# Side-chain replacements in a minibinder against a DNA repair methyltransferase

The target was methylated-DNA--protein-cysteine methyltransferase from Gammaproteobacteria, or possibly one domain of it: MNQLTLNEIIWQVVALIPEGKVATYGQIAILCGYPSHARYVGTTLKQLPDDSELPWHRVINAKGEIAFPVGSAAFQRQKSLLQTEGIEFNGNKINLSKYRW

The starting design was a 78-residue minibinder: SIPRRKLYNEAIAAVKELGMEEEFRSMVEGLREPDDYIVFAIVVLVELRKQRGRRHKEMAKELKRLLIDYLKEVLANQ

The two are predicted to dock like this:
Amino acid sequence: MNQLTLNEIIWQVVALIPEGKVATYGQIAILCGYPSHARYVGTTLKQLPDDSELPWHRVINAKGEIAFPVGSAAFQRQKSLLQTEGIEFNGNKINLSKYRW
Amino acid sequence: SIPRRKLYNEAIAAVKELGMEEEFRSMVEGLREPDDYIVFAIVVLVELRKQRGRRHKEMAKELKRLLIDYLKEVLANQ
Repeated sequence: MNQLTLNEIIWQVVALIPEGKVATYGQIAILCGYPSHARYVGTTLKQLPDDSELPWHRVINAKGEIAFPVGSAAFQRQKSLLQTEGIEFNGNKINLSKYRW
Repeated sequence: SIPRRKLYNEAIAAVKELGMEEEFRSMVEGLREPDDYIVFAIVVLVELRKQRGRRHKEMAKELKRLLIDYLKEVLANQ
């Protein structure tokens, strides 16, 4: 089969983000040929089941921040996953120069 | 670019190994922008993963490696 949905393409690209690196929603949108659709990337990733093995935690916003509210359980879970991979936070920010894919 | 050419060559070789030249003809003829090559390589990779042969598994591993290299180049140039 040589047709995949946009959701499937997004998921395949996200699956390729290396351990210890991050990509922004905008970067994923660009790689998939839809540079103005960063919000849709976020929507697609939020639809993943809780037990998904897709590295959704490696996708962050353009400010270098986790998109969930600070203090939420989701924020802490994503932060913990990234820290386990050796990614350093300065406050709530990740140095994109150092860690961006 | 060197990463694009390597990705293209490996993906084309994989299409031939799969016997799917006709199925991919339209897509290959339309390759212009980086995302076209990325999508092409992804679809070929998905087809390779359906196969059980050692050759197909080897090609899937190499194609994935080359795709990651190309993605890095594309992101570095944006």

The site combined the target's N-terminal loop (M1 to L4), a largely nonpolar helical surface (I9, Q12, L16, Q27, I30, L31) and loop residues G33 and W101. Binder helices 3 and 4 covered most of it, while helix 2 lay beside the target's N-terminus.

All structures and binding effects described here were predicted by computation, and none was measured in an experiment. Each candidate was made from, and compared with, the best design so far, called the reference. Below, residues belong to the binder unless marked as the target's.

## Candidate 1: M27I

M27, in helix 2, rested against target N2. With isoleucine there, computed binding was essentially unchanged, and the reference was kept. I27 made no lasting target contact, and a hydrogen bond from R49 to target Q12 also disappeared, suggesting that neither interaction contributed much.

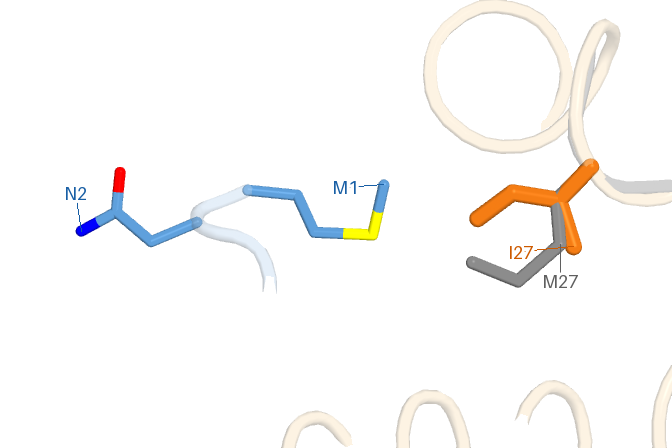
M27I beside target M1 and N2, with the old side chain in gray, the new one in orange and target residues in blue. Each close-up shows one of several predicted models, with close polar atoms joined by dashes; some don't hold up in repeat predictions, and the text doesn't count them.

## Candidate 2: I38L

In helix 3, I38 lay against target L31. Its replacement by leucine was strongly disfavored by the calculation. No reliable bound arrangement emerged, so contacts could not explain the loss. The two side chains differ only in branching, which pointed to a problem of shape in these particular surroundings.

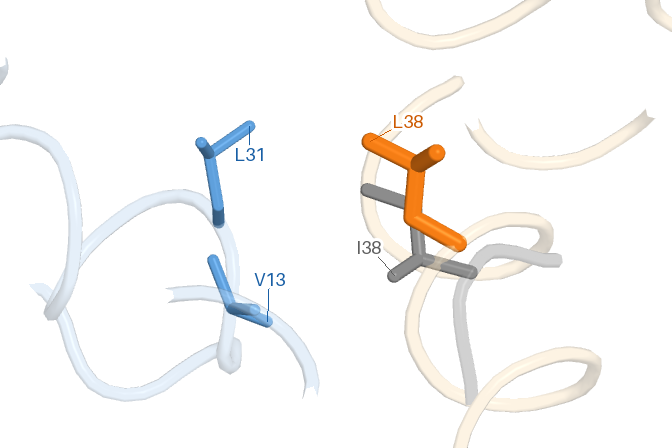
I38L with target V13 and L31.

## Candidate 3: D35S

D35, also in helix 3, met target G33. The serine variant scored far above the starting design and became the reference. S35 only grazed target I30, L31, C32 and G33. The gain may have come from removing a negative charge near the end of a target helix, where backbone carbonyls tend to repel a carboxylate.

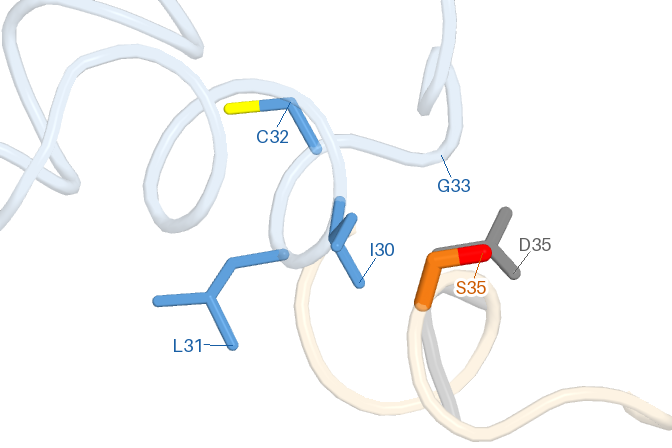
D35S beside target I30, L31, C32 and G33.

## Candidate 4: K64G

K64, in helix 4, leaned on target L16. Computed binding went down when glycine took its place, and the contact vanished. The hydrocarbon portion of lysine probably helped cover the target leucine, and the flexibility of glycine may also have weakened the helix.

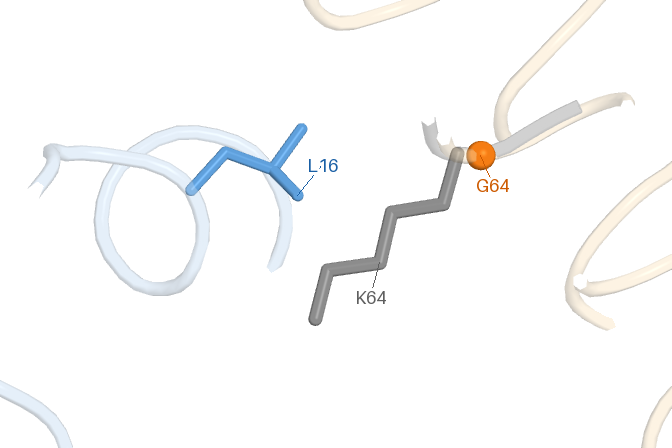
K64G with target L16.

## Candidate 5: M27L/S35E

M27 now had no persistent partner, while S35 lightly brushed target I30 through G33. The double replacement scored below the reference. L27 just reached target N2, and E35 settled against target G33. The return of an acid at position 35 was a plausible cause, although neither replacement was tested alone.

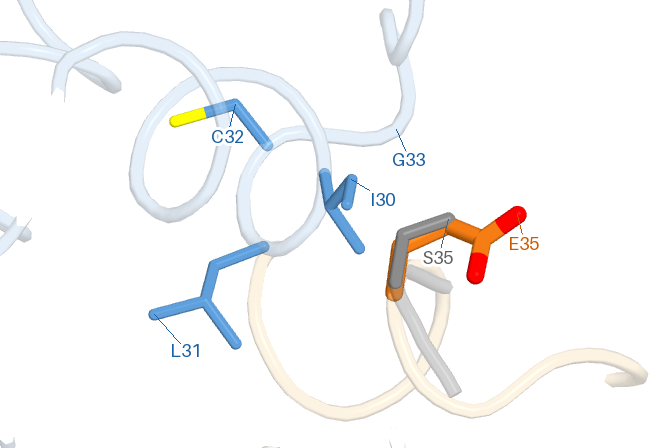
S35E beside target I30, L31, C32 and G33.

## Candidate 6: L75F

L75, in helix 4, sat among target Q27, L31 and W101. Phenylalanine here was computed to be highly unfavorable. It touched the same residues, so lost partners did not explain the result. Its larger, rigid ring may have fitted the space poorly.

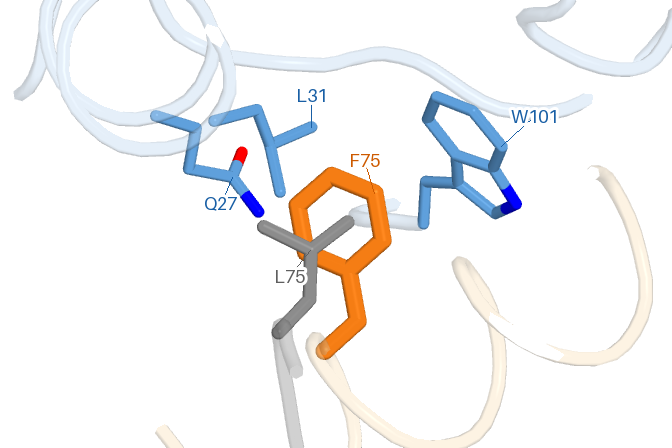
L75F among target Q27, L31 and W101.

## Candidate 7: V43I/K64V

V43, in helix 3, contacted target L4, and K64 contacted target L16. Replacing both sent computed binding sharply down, and the binder could not be placed with confidence. Added bulk at 43 or a β-branched residue in the helix at 64 might have been responsible, but their effects could not be separated.

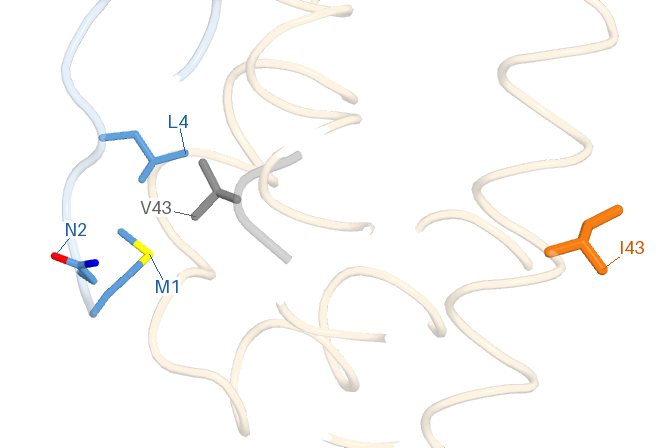
V43I, laid onto the earlier design's pose, with target M1, N2 and L4.

## Candidate 8: K72E

K72, in helix 4, made only glancing contact with target W101. The calculation favored reversing its charge, and K72E was carried forward. E72 both lay against that tryptophan and formed a hydrogen bond to it. Unlike lysine, glutamate has a side chain that accepts hydrogen bonds, which probably suited a neighbor bearing an indole NH.

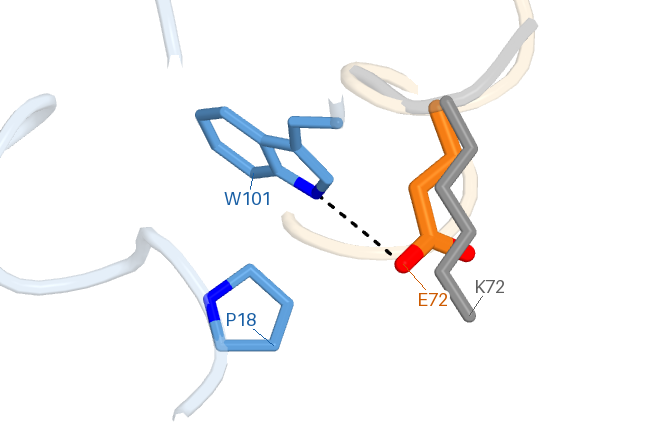
K72E with target P18 and W101.

## Candidate 9: L67M

L67 was another helix 4 residue covering target L16. The methionine variant scored below the reference. It kept the same partner, leaving the cause unclear, though a more flexible side chain may have cost more to hold in place.

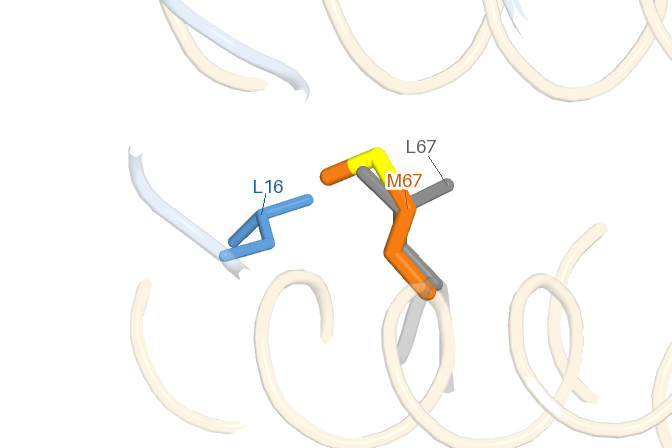
L67M beside target L16.

## Candidate 10: E72F

E72 engaged target W101 through packing and a hydrogen bond. Exchanging it for phenylalanine was computed to be unfavorable. F72 touched target P18 as well as W101 but lost the hydrogen bond. The extra nonpolar contact apparently did not compensate for the polar one.

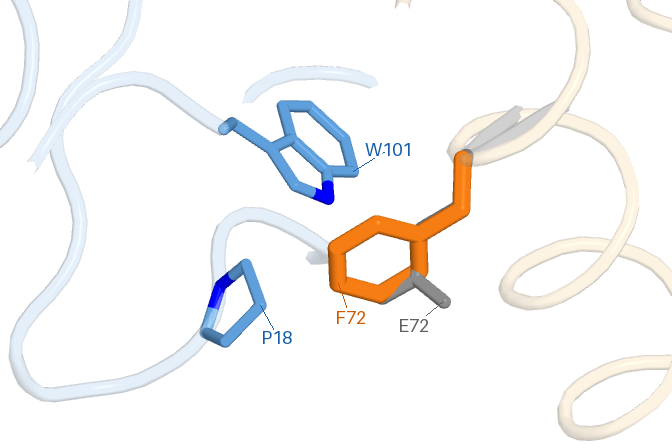
E72F with target P18 and W101.

## Candidate 11: I42R

I42 projected from helix 3 onto target Q12. With arginine in its place, computed binding fell steeply. No dependable complex was predicted. A long, charged side chain was probably hard to accommodate near the nonpolar target residues L4, I9, V13 and L16.

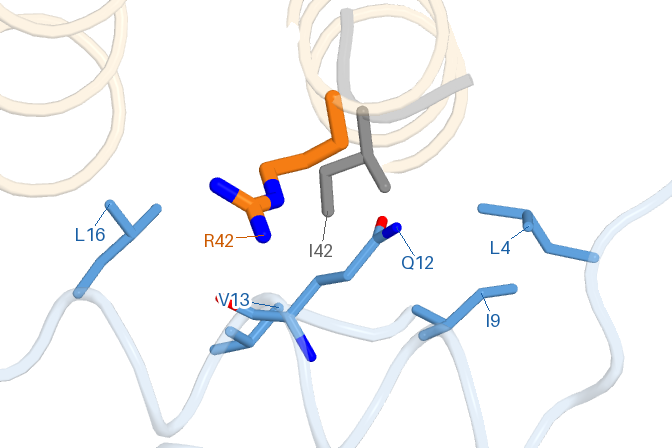
I42R among target L4, I9, Q12, V13 and L16.

## Candidate 12: I38L/L71I

I38 touched target L31, while L71, in helix 4, touched target L16, L31 and W101. This pair of replacements scored level with the reference and was not kept. L38 retained target L31, and I71 retained target L31 and W101 but lost L16. The penalty seen for I38L alone was thus absent. The two side chains may have compensated around their shared partner, although the reference had also acquired D35S/K72E since then.

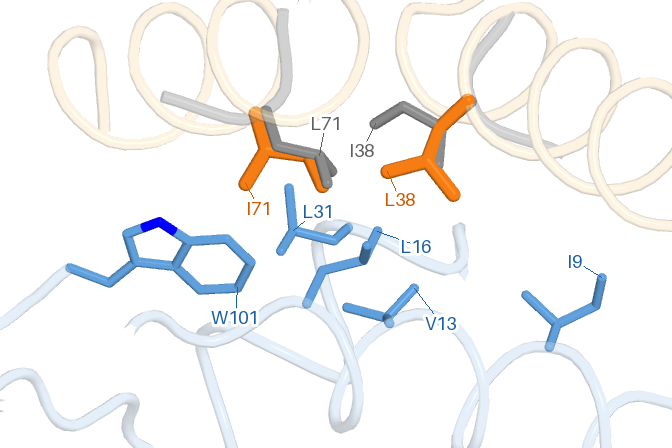
I38L/L71I with target I9, V13, L16, L31 and W101.

## Candidate 13: F24H

F24, in helix 2, rested on target M1. The calculation was indifferent to histidine here, so phenylalanine stayed. H24 scarcely reached that methionine, suggesting that packing against the very end of the target chain mattered little.

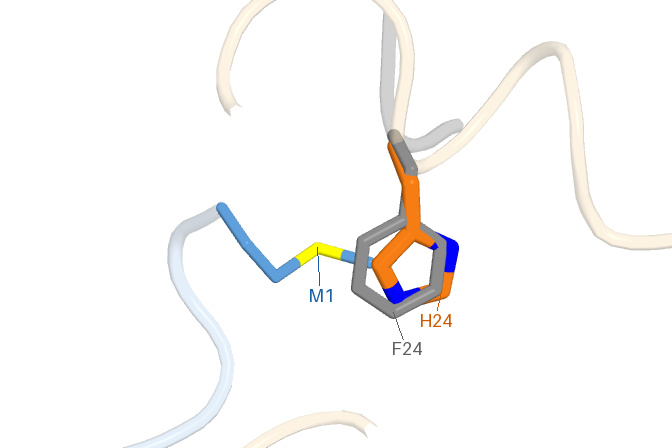
F24H beside target M1.

## Candidate 14: I42N

I42, against target Q12, was next replaced by the similarly sized asparagine. The candidate scored far below the reference. N42 still contacted target Q12, so the likely difficulty was the cost of burying a polar amide in mostly nonpolar surroundings.

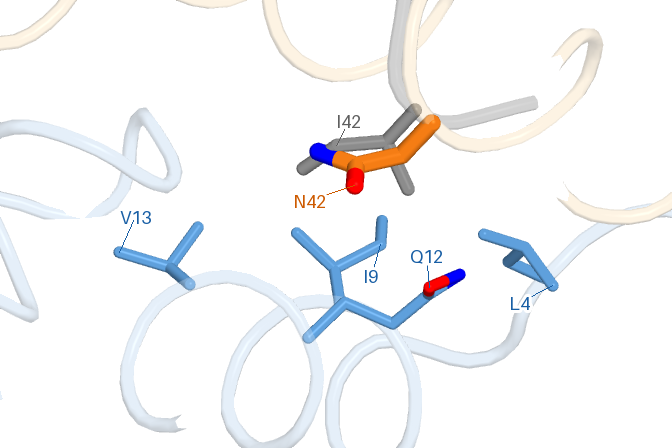
I42N with target L4, I9, Q12 and V13.

## Candidate 15: L75E/Q78R

L75 contacted target Q27, L31 and W101, and the terminal loop residue Q78 lay on target I30. Together, the replacements were heavily disfavored by the calculation, and the binder's position became uncertain. Burying a charge at 75 was a reasonable explanation, but a contribution from R78 could not be excluded.

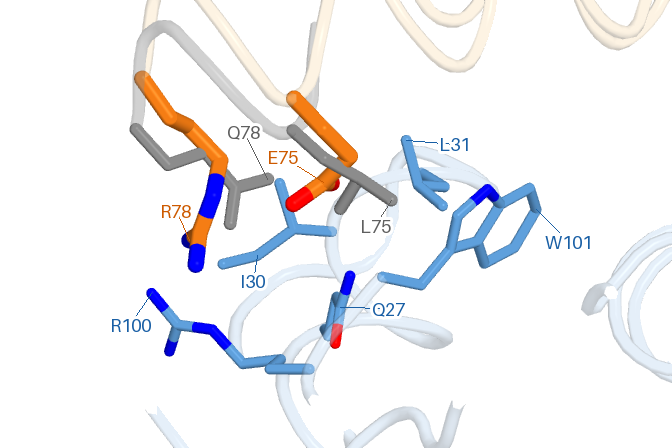
L75E/Q78R with target Q27, I30, L31, R100 and W101.

## Candidate 16: I42S/E47L

Along helix 3, I42 met target Q12 and E47 skimmed target N2. Computed binding went far down when both were replaced. S42 touched target I9, while L47 had no stable partner. Elsewhere, V39, V43 and L45 gained contacts with target C32, I9 and Q12, respectively, whereas V74 and Q78 lost target L31 and I30. The binder seemed to have shifted, perhaps to fill space left at 42, though that replacement was not isolated.

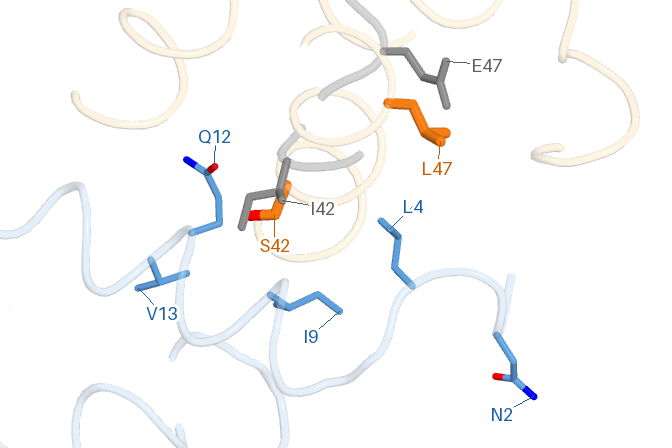
I42S/E47L with target N2, L4, I9, Q12 and V13.

## Candidate 17: R65K

R65, in helix 4, had no sustained contact with the target. Lysine scored about the same and was not adopted. K65 likewise had no partner, and preserving the charge probably made the exchange easy to tolerate. Elsewhere, I42 gained target I9 and V46 lost target L4.

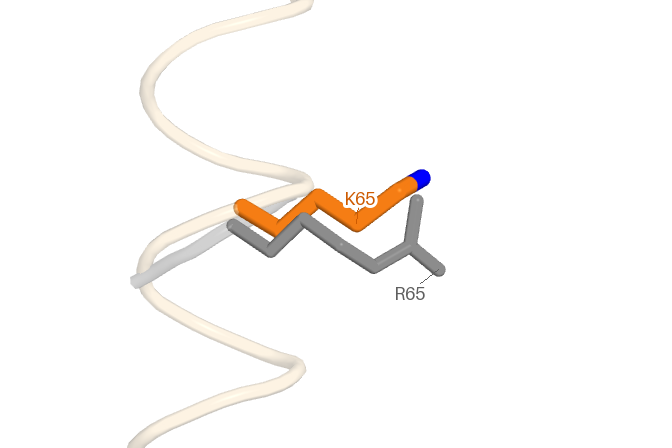
R65K, with no target residue close enough to be drawn.

## Candidate 18: V43N/L71I

V43 lay against target L4, and L71 against target L16, L31 and W101. Computed binding went up with this pair, which became the reference. N43 stayed against target L4 and added a hydrogen bond to its backbone, while I71 kept target L31 and W101. M27 also gained target Q3, and I42 gained target I9. Loops often leave backbone groups free to pair with an amide, so the new bond was a plausible source of the gain, but neither replacement could be credited alone.

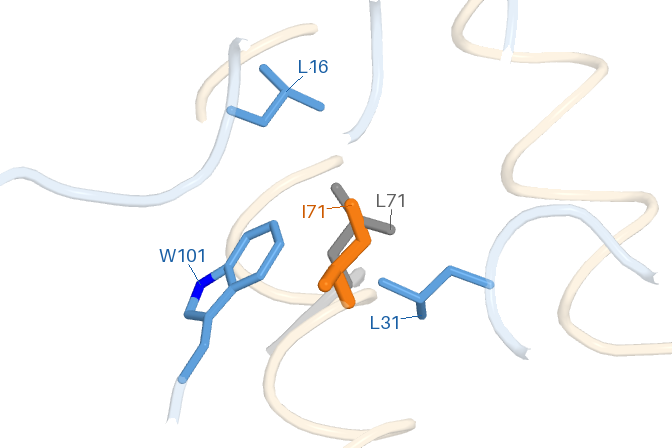
L71I with target L16, L31 and W101.

## Candidate 19: E23T/V46R

E23, in helix 2, had no regular partner in this reference, while V46, in helix 3, touched target L4 and Q12. Replacing both left computed binding about where it was, and the reference stood. T23 met target M1. R46 kept target L4, lost target Q12 and formed a hydrogen bond to the backbone of target N2. The new interactions may merely have offset the lost packing.

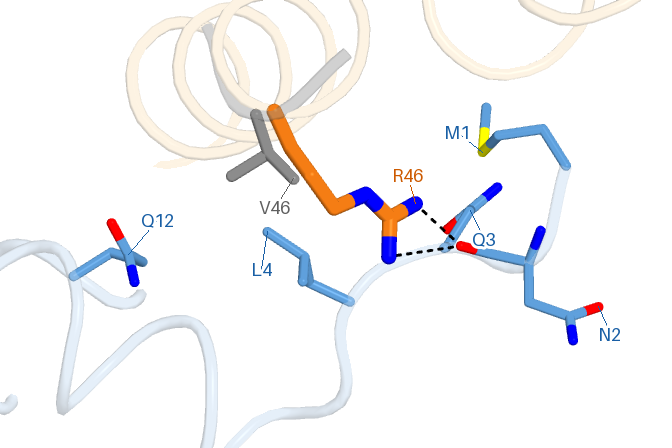
V46R with target M1, N2, Q3, L4 and Q12.

## The resulting design and the target's preferences

Candidate 18 was the best design overall. It carried D35S/V43N/L71I/K72E, scored far above the start and had a confidently predicted interface.

Its sequence was: SIPRRKLYNEAIAAVKELGMEEEFRSMVEGLREPSDYIVFAINVLVELRKQRGRRHKEMAKELKRLLIDYIEEVLANQ

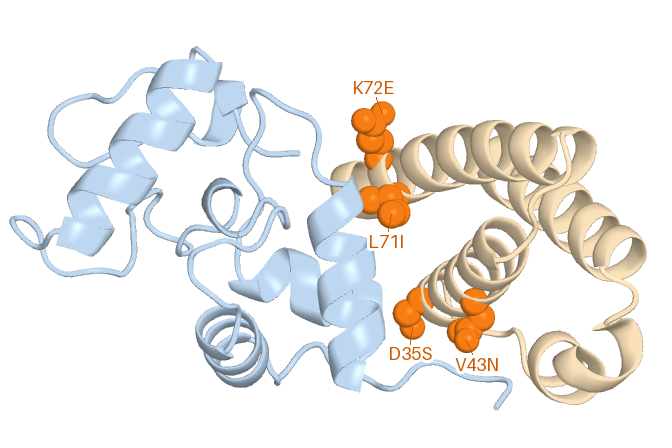
The whole final complex, with the target in pale blue, the binder in pale orange and side chains that differ from the start as orange spheres.

The predictions favored a closely fitted, mainly aliphatic face on helices 3 and 4. I38, I71, V74 and L75 surrounded target L31, V39 and I42 covered target I9, and K64, L67 and I68 covered target L16. Isoleucine was preferred at 42, leucine at 67 and 75, and lysine at 64. Position 38 tolerated leucine only in a later design that also carried I71.

Around this core, the calculation preferred a small, neutral serine at 35 and glutamate at 72 beside target W101, although the final model retained only the packing of E72 and not its hydrogen bond. Asparagine at 43, bonded to the backbone of target L4, was favored together with isoleucine at 71. Replacements involving helix 2 or position 65 brought no predicted gain.

The choices to avoid, according to the predictions, were polar or charged residues at 42, phenylalanine at 72 or 75, glycine at 64, methionine at 67 and aspartate at 35. Glutamate at 35 or 75 also appeared unfavorable, on the weaker evidence of paired replacements.